Engineer: The target is a rhodanese domain-containing protein from a Pelagibacteraceae bacterium: MIKQIKSSEVKKFIESNPETVLLDVRTEDEWNSLGKPDTKNFGIKSYFITISQDSNFLESVKQNINKKNQVLVMCAAGGRSMIAANLLANEGYSVLNISDGFSGNKEDPGWKNSGLPSLINI

The starting binder is a nanobody: QVQLVESGGGLVQPGGSLRLSCAASGSLSSFSLVGWYRQAPGEQRESVASMINGVSTNYADSVKGRFTISRDNAKNTVALQMNSLKPEDTAVYYCHALRLLRRGYAEYWGQGTQVTVSS

Folding the sequences together gives this model.
């Protein structure tokens, strides 16, 4: 079973799990227009690797992210990141899904609307 | 559009078994993730079992060893075999499927089938 975490709980989780990395699986268009999570002040690395029908998602993750890391996976609202989390768990990664993503859903506000640090490319 | 239709729910005594089936109007092989959720009255919907890319399975801790998810590509169905049923398994069970698209994803839910475990 893929365990869930809300974006608002991420900071406390990292404090207890310093080997954590963030993986944003959205598209480049979404990063450019809506912004990216900024984890610099949390002291963890972020990765931006798109998952889509045509992507080499799993191969790209294997090339960049160590299986020893705890991976927090996010997308816009939690749907695509569930697919990503299941793929990664099947490959032996330790994963949590950020259930409300960057933009939020009906139940929770998401990374951006929770006031968490974000970047916008200019 | 893809439609998911559950069947196989009903009333069963504790310790009994049921087999749920989910028929899809489109090919199940096109879905990256298929699975089963359940919702008891007054509770949030929870994941019970899932299958990624038709091969890898994940189960909720409360059902491990009792429930088995399987896929039948010839019949285009996904099934949930539920053994050693307990009163706490009483819920509406939903078939769920996700398909990756080139941009985004598609999500599909069945309408649900009632499972009641009671004397």
């Amino acid at each position: 079973m893929i365990k869930q975490i809300k974006s608002s709980e991420v900071k406390k989780f990292i404090e207890s799990n310093p080997e954590t990395v963030l993986l944003d699986v959205r598209t480049e268009d979404e990063w450019n227009s809506l912004g990216k999570p900024d984890t610099k002040n949390f002291g963890i690395k972020s990765y931006f690797i798109t998952i889509s029908q045509d992507s080499n998602f799993l191969e790209s993750v294997k090339q960049n992210i160590n299986k020893k890391n705890q991976v927090l996976v996010m997308c816009a609202a939690g749907g695509r990141s569930m697919i990503a989390a299941n793929l990664l768990a099947n490959e032996g990664y330790s994963v949590l899904n950020i259930s409300d993503g960057f933009s939020g859903n009906k139940e929770d506000p998401g990374w951006k609307n929770s006031g968490l640090p974000s970047l916008i490319n200019i | 559009q893809v439609q998911l239709v559950e069947s196989g729910g009903g009333l069963v005594q504790p310790g009994g078994s049921l087999r749920l089936s989910c028929a899809a109007s489109g090919s199940l092989s096109s879905f990256s993730l298929v699975g089963w959720y359940r919702q008891a009255p007054g509770e949030q919907r929870e994941s019970v079992a899932s299958m990624i890319n038709g091969v890898s399975t994940n189960y909720a801790d409360s059902v491990k060893g009792r429930f088995t998810i399987s896929r039948d590509n010839a019949k285009n169905t996904v099934a949930l075999q539920m053994n050693s049923l307990k009163p706490e398994d009483t819920a509406v069970y939903y078939c769920h499927a996700l398909r990756l698209l080139r941009r985004g994803y598609a999500e599909y839910w069945g309408q649900g089938t009632q499972v009641t475990v009671s004397s």

Where does it sit?

Analyst: The structures and binding effects here all come from computed models of the complex, not from measurement. Numbering is sequential along each chain, without an antibody scheme. CDR1 and CDR2 lie against a target helix bearing I83, N86 and L87, and CDR2 also reaches target M1. CDR3 spans target G79, R80 and I83 and the target loop from I51 to D54. Each step mutates the best design so far, the reference.

Engineer: What is the predicted effect of I52L with L100Q on complex formation?

Analyst: It is strongly disfavoured. Binder I52 rests on target N86 and L87, and binder L100 on target I51, S52 and I83. The variant has no reliable placement. A polar amide between two isoleucines may be costly, but neither mutation is isolated.

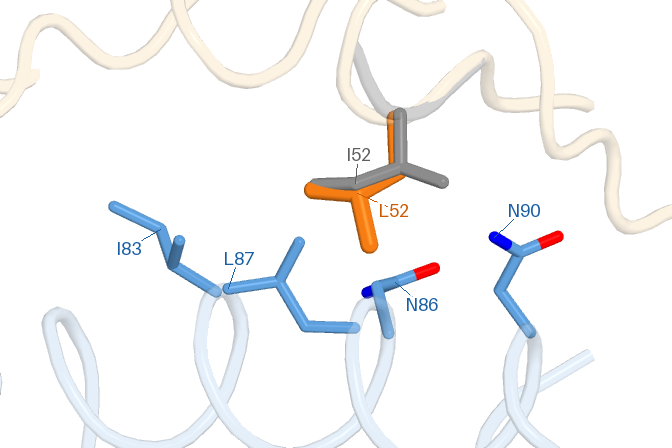
I52L overlaid on the reference pose, with the old side chain gray, the new one orange, and target I83, N86, L87 and N90 blue. Only one of the repeated predictions is pictured each time, with dashes for its possible hydrogen bonds; a bond that most other predictions lack is treated as absent in the text.

Engineer: Would the S50E, N53F variant outcompete the reference?

Analyst: No, it is predicted to lose. These CDR2 residues originally just graze target N86 and L87, respectively. The variant's position is too uncertain to show why it suffers.

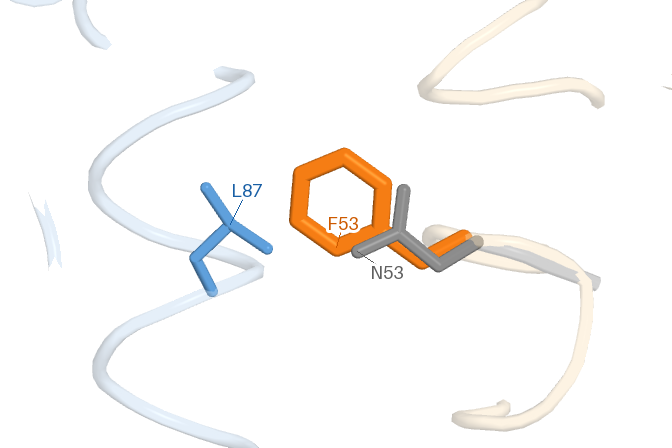
N53F overlaid on the reference pose, beside target L87.

Engineer: In what direction, if any, would L100I move binding?

Analyst: Downward, in the prediction. Isoleucine branches closer to the backbone and may fit target I51, S52 and I83 less well in this particular design, though no dependable pose confirms that.

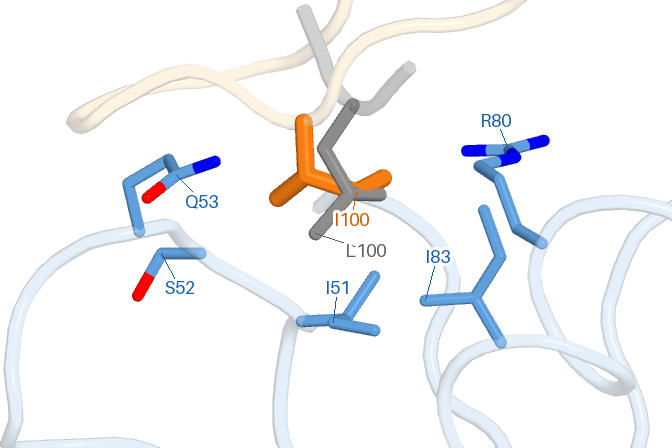
L100I with target I51, S52, Q53, R80 and I83.

Engineer: What happens to binding with S32P and I52V?

Analyst: It is expected to stay level. Proline keeps CDR1's contact with target I83, while the shorter valine retains target N86 but loses L87. Binder L98 gains target G79, and binder L33 leaves target N86. The reference is unchanged.

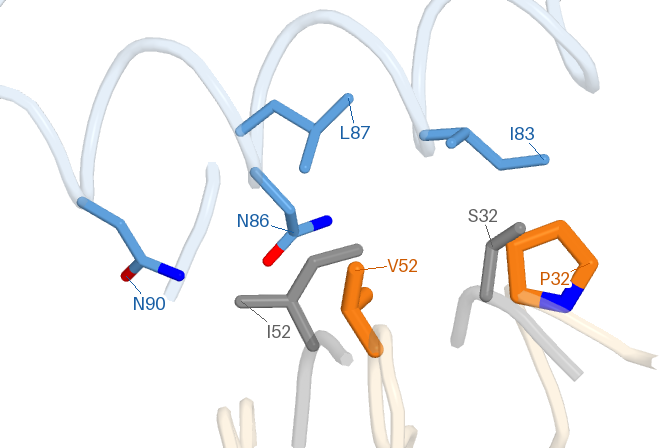
I52V and S32P with target I83, N86, L87 and N90.

Engineer: Could Y59V give a tighter hold?

Analyst: No, the modelled hold stays similar. Either CDR2 side chain only brushes target M1. Binder S47 now meets that methionine and binder L100 meets target Q53, but the starting design remains the reference.

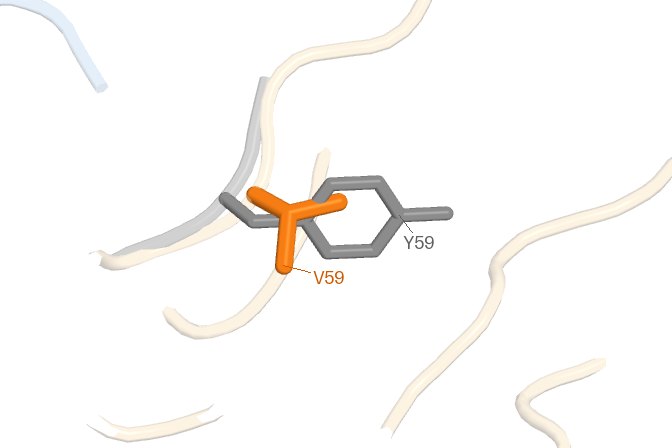
Y59V, with no target residue near enough to draw.

Engineer: Predict how S50R with Y105L affects complex formation.

Analyst: It is predicted to be disfavoured. Binder S50 hardly reaches target N86, whereas Y105 in CDR3 lies against target G79 and R80. The variant cannot be placed reliably. Losing the flat ring or crowding in an arginine could each be responsible.

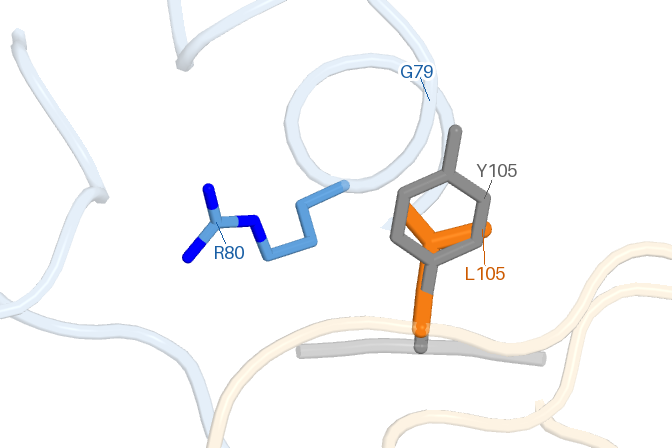
Y105L overlaid on the reference pose, with target G79 and R80.

Engineer: Would L100F with G104D outcompete the reference?

Analyst: No, it is expected to lose heavily, and no convincing pose emerges. Phenylalanine may be too bulky for leucine's place between target I51 and I83. Binder G104 only skims target R80, but replacing it could restrict the CDR3 backbone.

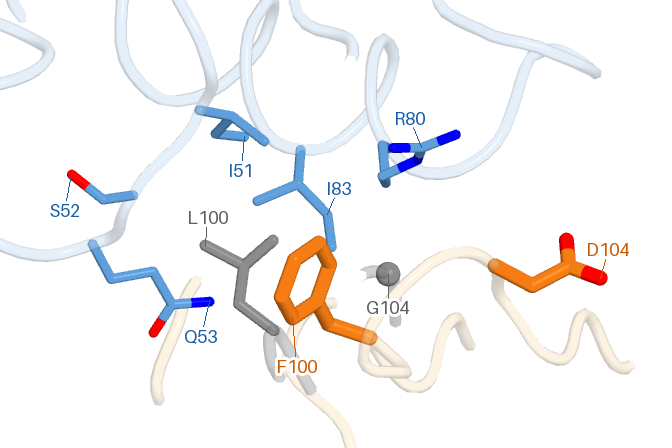
L100F and G104D with target I51, S52, Q53, R80 and I83.

Engineer: Which way, if any, would N58Q with A106S move binding?

Analyst: Upward, by prediction, and both enter the reference. In CDR2, N58 touches target M1 and hydrogen-bonds to target N86, whereas the longer glutamine bonds to the backbone of M1. Binder L100 also gains target Q53. Binder position 106 has no persistent contact either way, so glutamine's reach is a plausible but unproven explanation.

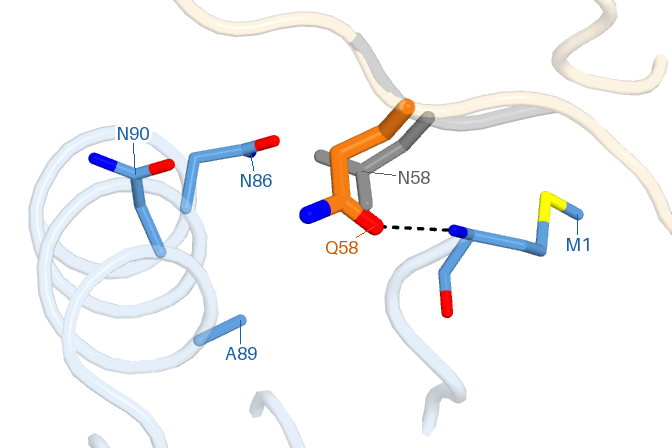
N58Q with target M1, N86, A89 and N90.

Engineer: What happens when the binder carries F31M and L100I?

Analyst: Predicted binding improves, and both are kept. Binder position 31 has no lasting contact before or after. The pose shifts, and binder I100 keeps target I51, S52 and I83, adds R80, and makes a backbone hydrogen bond to Q53. Framework Q44 bonds to the backbone of target E107, and binder L33 moves from target N86 to I83. CDR2 gives up its packing on target L87 and its bond to N90. Since L100I alone loses earlier, its effect seems to depend on the surrounding sequence.

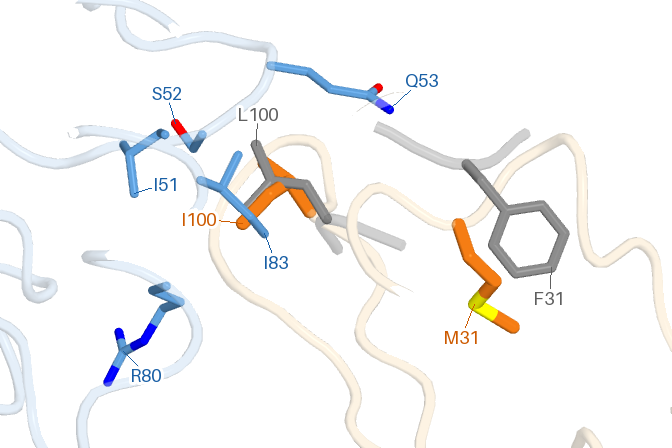
L100I and F31M with target I51, S52, Q53, R80 and I83.

Engineer: Could L28I tighten the hold?

Analyst: Yes, the computed hold is tighter, and this becomes the reference. Neither CDR1 side chain touches the target consistently, so contacts do not explain the gain.

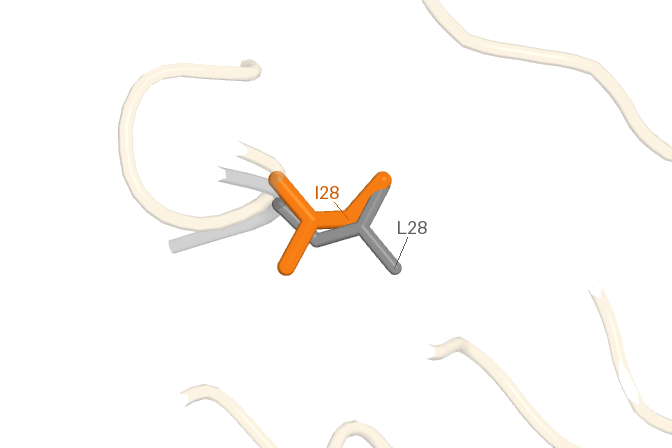
L28I, with no target residue near enough to draw.

Engineer: What is the prediction for Q58D with L101K?

Analyst: Complex formation is predicted to be strongly disfavoured. Binder Q58 by now lies against target M1, I2 and M82 and bonds to the backbone of I2. The shorter, charged aspartate bonds to the backbones of M1 and I2 but packs only against M1. In CDR3, K101 loses leucine's backbone pairing with target Q53. Binder D61 gains target M1, but binder S32 leaves target I83 and binder Q44 loses its hydrogen bond.

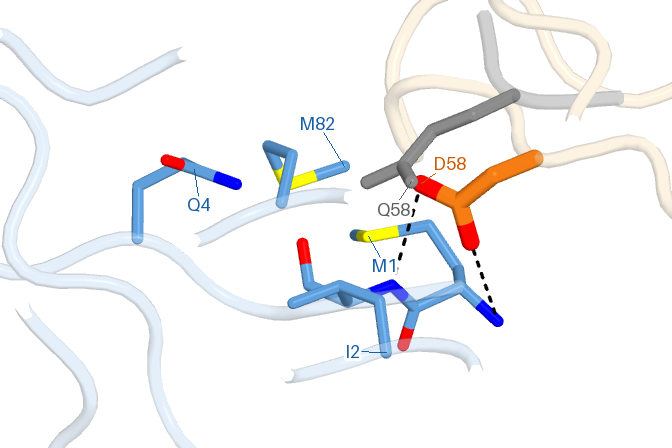
Q58D with target M1, I2, Q4 and M82.

Engineer: Would L33P with R103N outcompete the reference?

Analyst: No, it is predicted to lose by a wide margin. Binder L33 leans on target I83, while binder R103 only brushes target T27, S52 and D54. Proline may distort the end of CDR1, though there is no trustworthy pose to check.

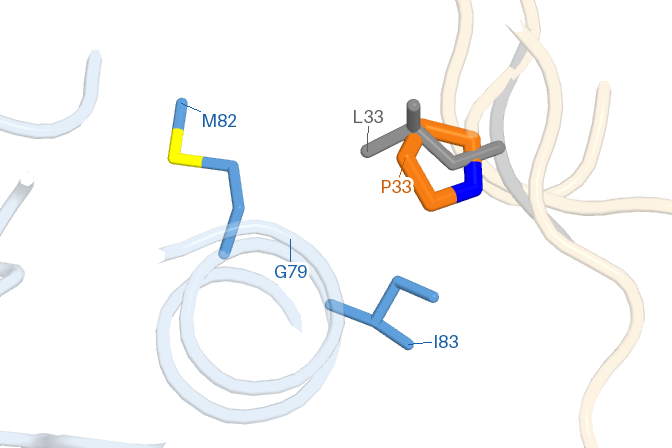
L33P overlaid on the reference pose, with target G79, M82 and I83.

Engineer: In what direction, if any, would I52Y with Q58V move binding?

Analyst: Sharply downward in the models, which settle on no clear placement. Binder I52 currently sits against target I83 and N86, where tyrosine may be too large. Valine also lacks the amide with which binder Q58 bonds to target I2.

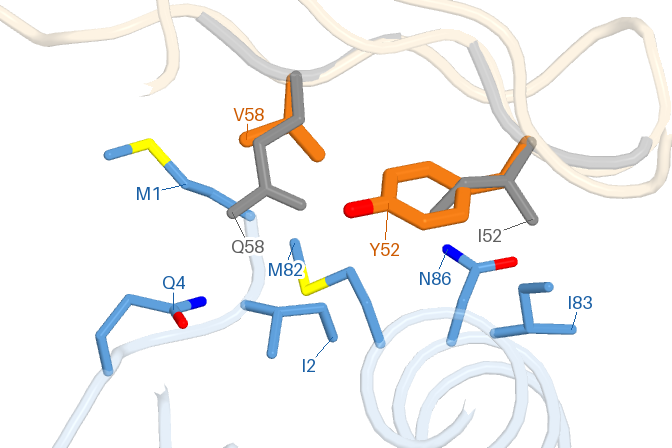
Q58V and I52Y overlaid on the reference pose, with target M1, I2, Q4, M82, I83 and N86.

Engineer: What happens with I52Y and G104L?

Analyst: Predicted binding deteriorates greatly, again without a reliable pose. Binder G104 only grazes target T27 and S52, but leucine could disturb the loop. Two large losses sharing I52Y suggest crowding at the target helix, although neither isolates it.

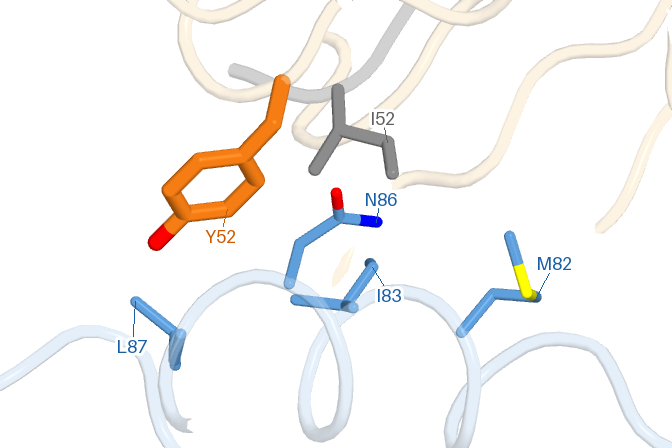
I52Y with target M82, I83, N86 and L87.

Engineer: Could L101F with R102G give a tighter hold?

Analyst: No, a far looser one is predicted. Binder L101 pairs backbones with target Q53, and binder R102 makes backbone hydrogen bonds to target S52 and D54, plus a salt bridge with D54. All of these vanish. Glycine cannot pair with a carboxylate, and its flexibility may also loosen the backbone pairing.

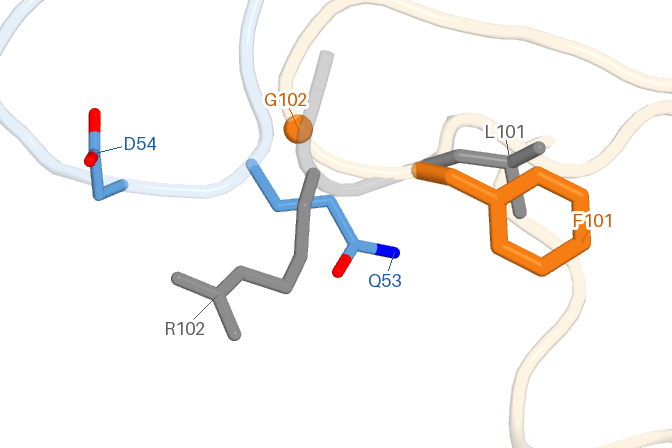
R102G and L101F with target Q53 and D54.

Engineer: Predict the outcome of S32N with G54E.

Analyst: Complex formation is predicted to be favoured, and both join the reference. Asparagine keeps serine's contact with target I83, and neighbouring binder L33 gains target G79. Position 54 in CDR2 stays out of regular contact. CDR1 may sit more snugly, but either mutation could be the cause.

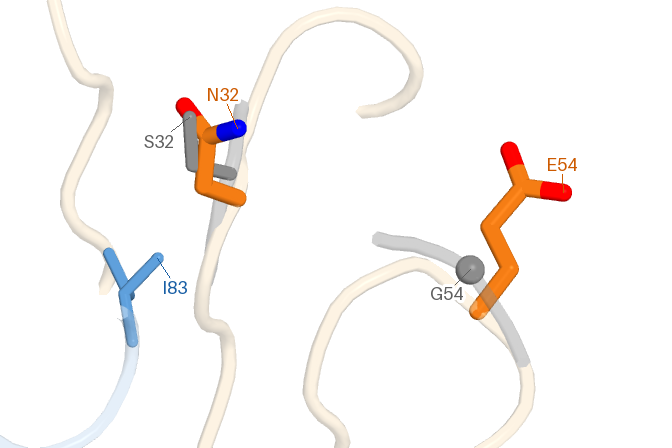
S32N and G54E with target I83.

Engineer: Would T57I with Q58D outcompete the reference?

Analyst: No, it is expected to lose badly. Binder I57 comes only marginally within reach of target M1, and aspartate merely skims target M1, I2 and M82, where glutamine packs. The pose shifts, binder R45 leaves target K106, and CDR3 loses the backbone bonds from I100 to target Q53 and from R102 to target S52.

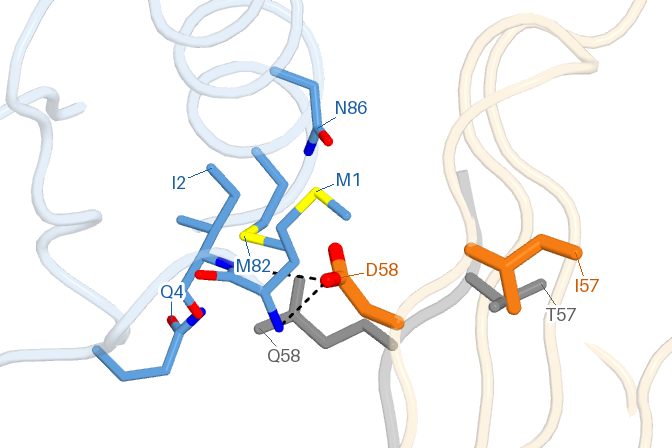
Q58D and T57I with target M1, I2, Q4, M82 and N86.

Engineer: Which way, if any, would T57I alone move binding?

Analyst: Predicted binding stays put, and so does the reference. Neither side chain holds a target contact, though binder L33 loses target G79. This points to Q58D as the main cause of the previous loss, perhaps because a short, charged side chain suits that hydrophobic patch poorly.

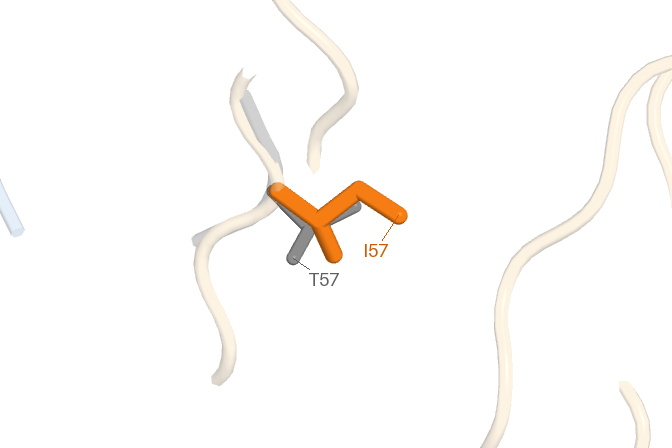
T57I, with no target residue near enough to draw.

Engineer: Which design is best overall?

Analyst: The one carrying L28I, F31M, S32N, G54E, N58Q, L100I and A106S: QVQLVESGGGLVQPGGSLRLSCAASGSISSMNLVGWYRQAPGEQRESVASMINEVSTQYADSVKGRFTISRDNAKNTVALQMNSLKPEDTAVYYCHALRILRRGYSEYWGQGTQVTVSS

It is predicted to bind far better than the start, with moderate confidence in the modelled interface.

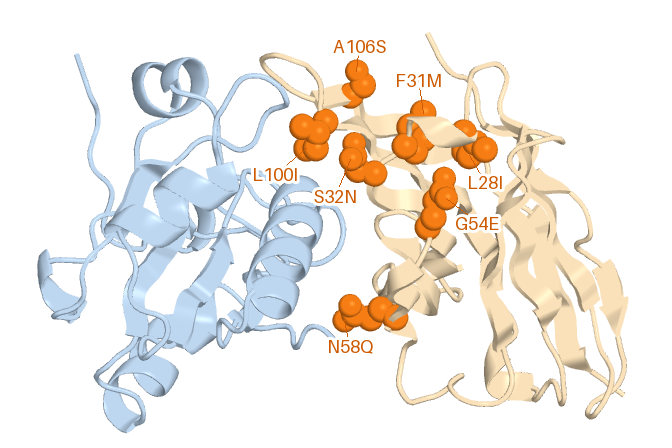
The whole final complex, with the target pale blue, the binder pale orange and side chains that differ from the start as orange spheres.

Engineer: What does this target want from a binder?

Analyst: The predictions favour a CDR3 whose backbone at positions 100 to 102 bonds along target S52 to D54, with binder R102 and R103 forming salt bridges to D54. Binder position 100 suits an aliphatic side chain between target I51 and I83, leucine or isoleucine depending on context, while binder L98 and Y105 cover target R80.

Along the target helix, they favour binder N32 and L33 against target I83, a compact isoleucine or valine at binder position 52, and binder S56 bonding to target N86. Glutamine at binder position 58 packs against target M1, I2 and M82 while bonding to the backbone. Framework Q44 and R45 add contacts with target E107 and K106.

The clearest thing to avoid is aspartate at binder position 58. On the weaker evidence of paired mutations, the predictions also discourage a binder with tyrosine at 52, proline at 33, a charge at 50, glutamine or phenylalanine at 100, or replacements for L101, R102, G104 and Y105.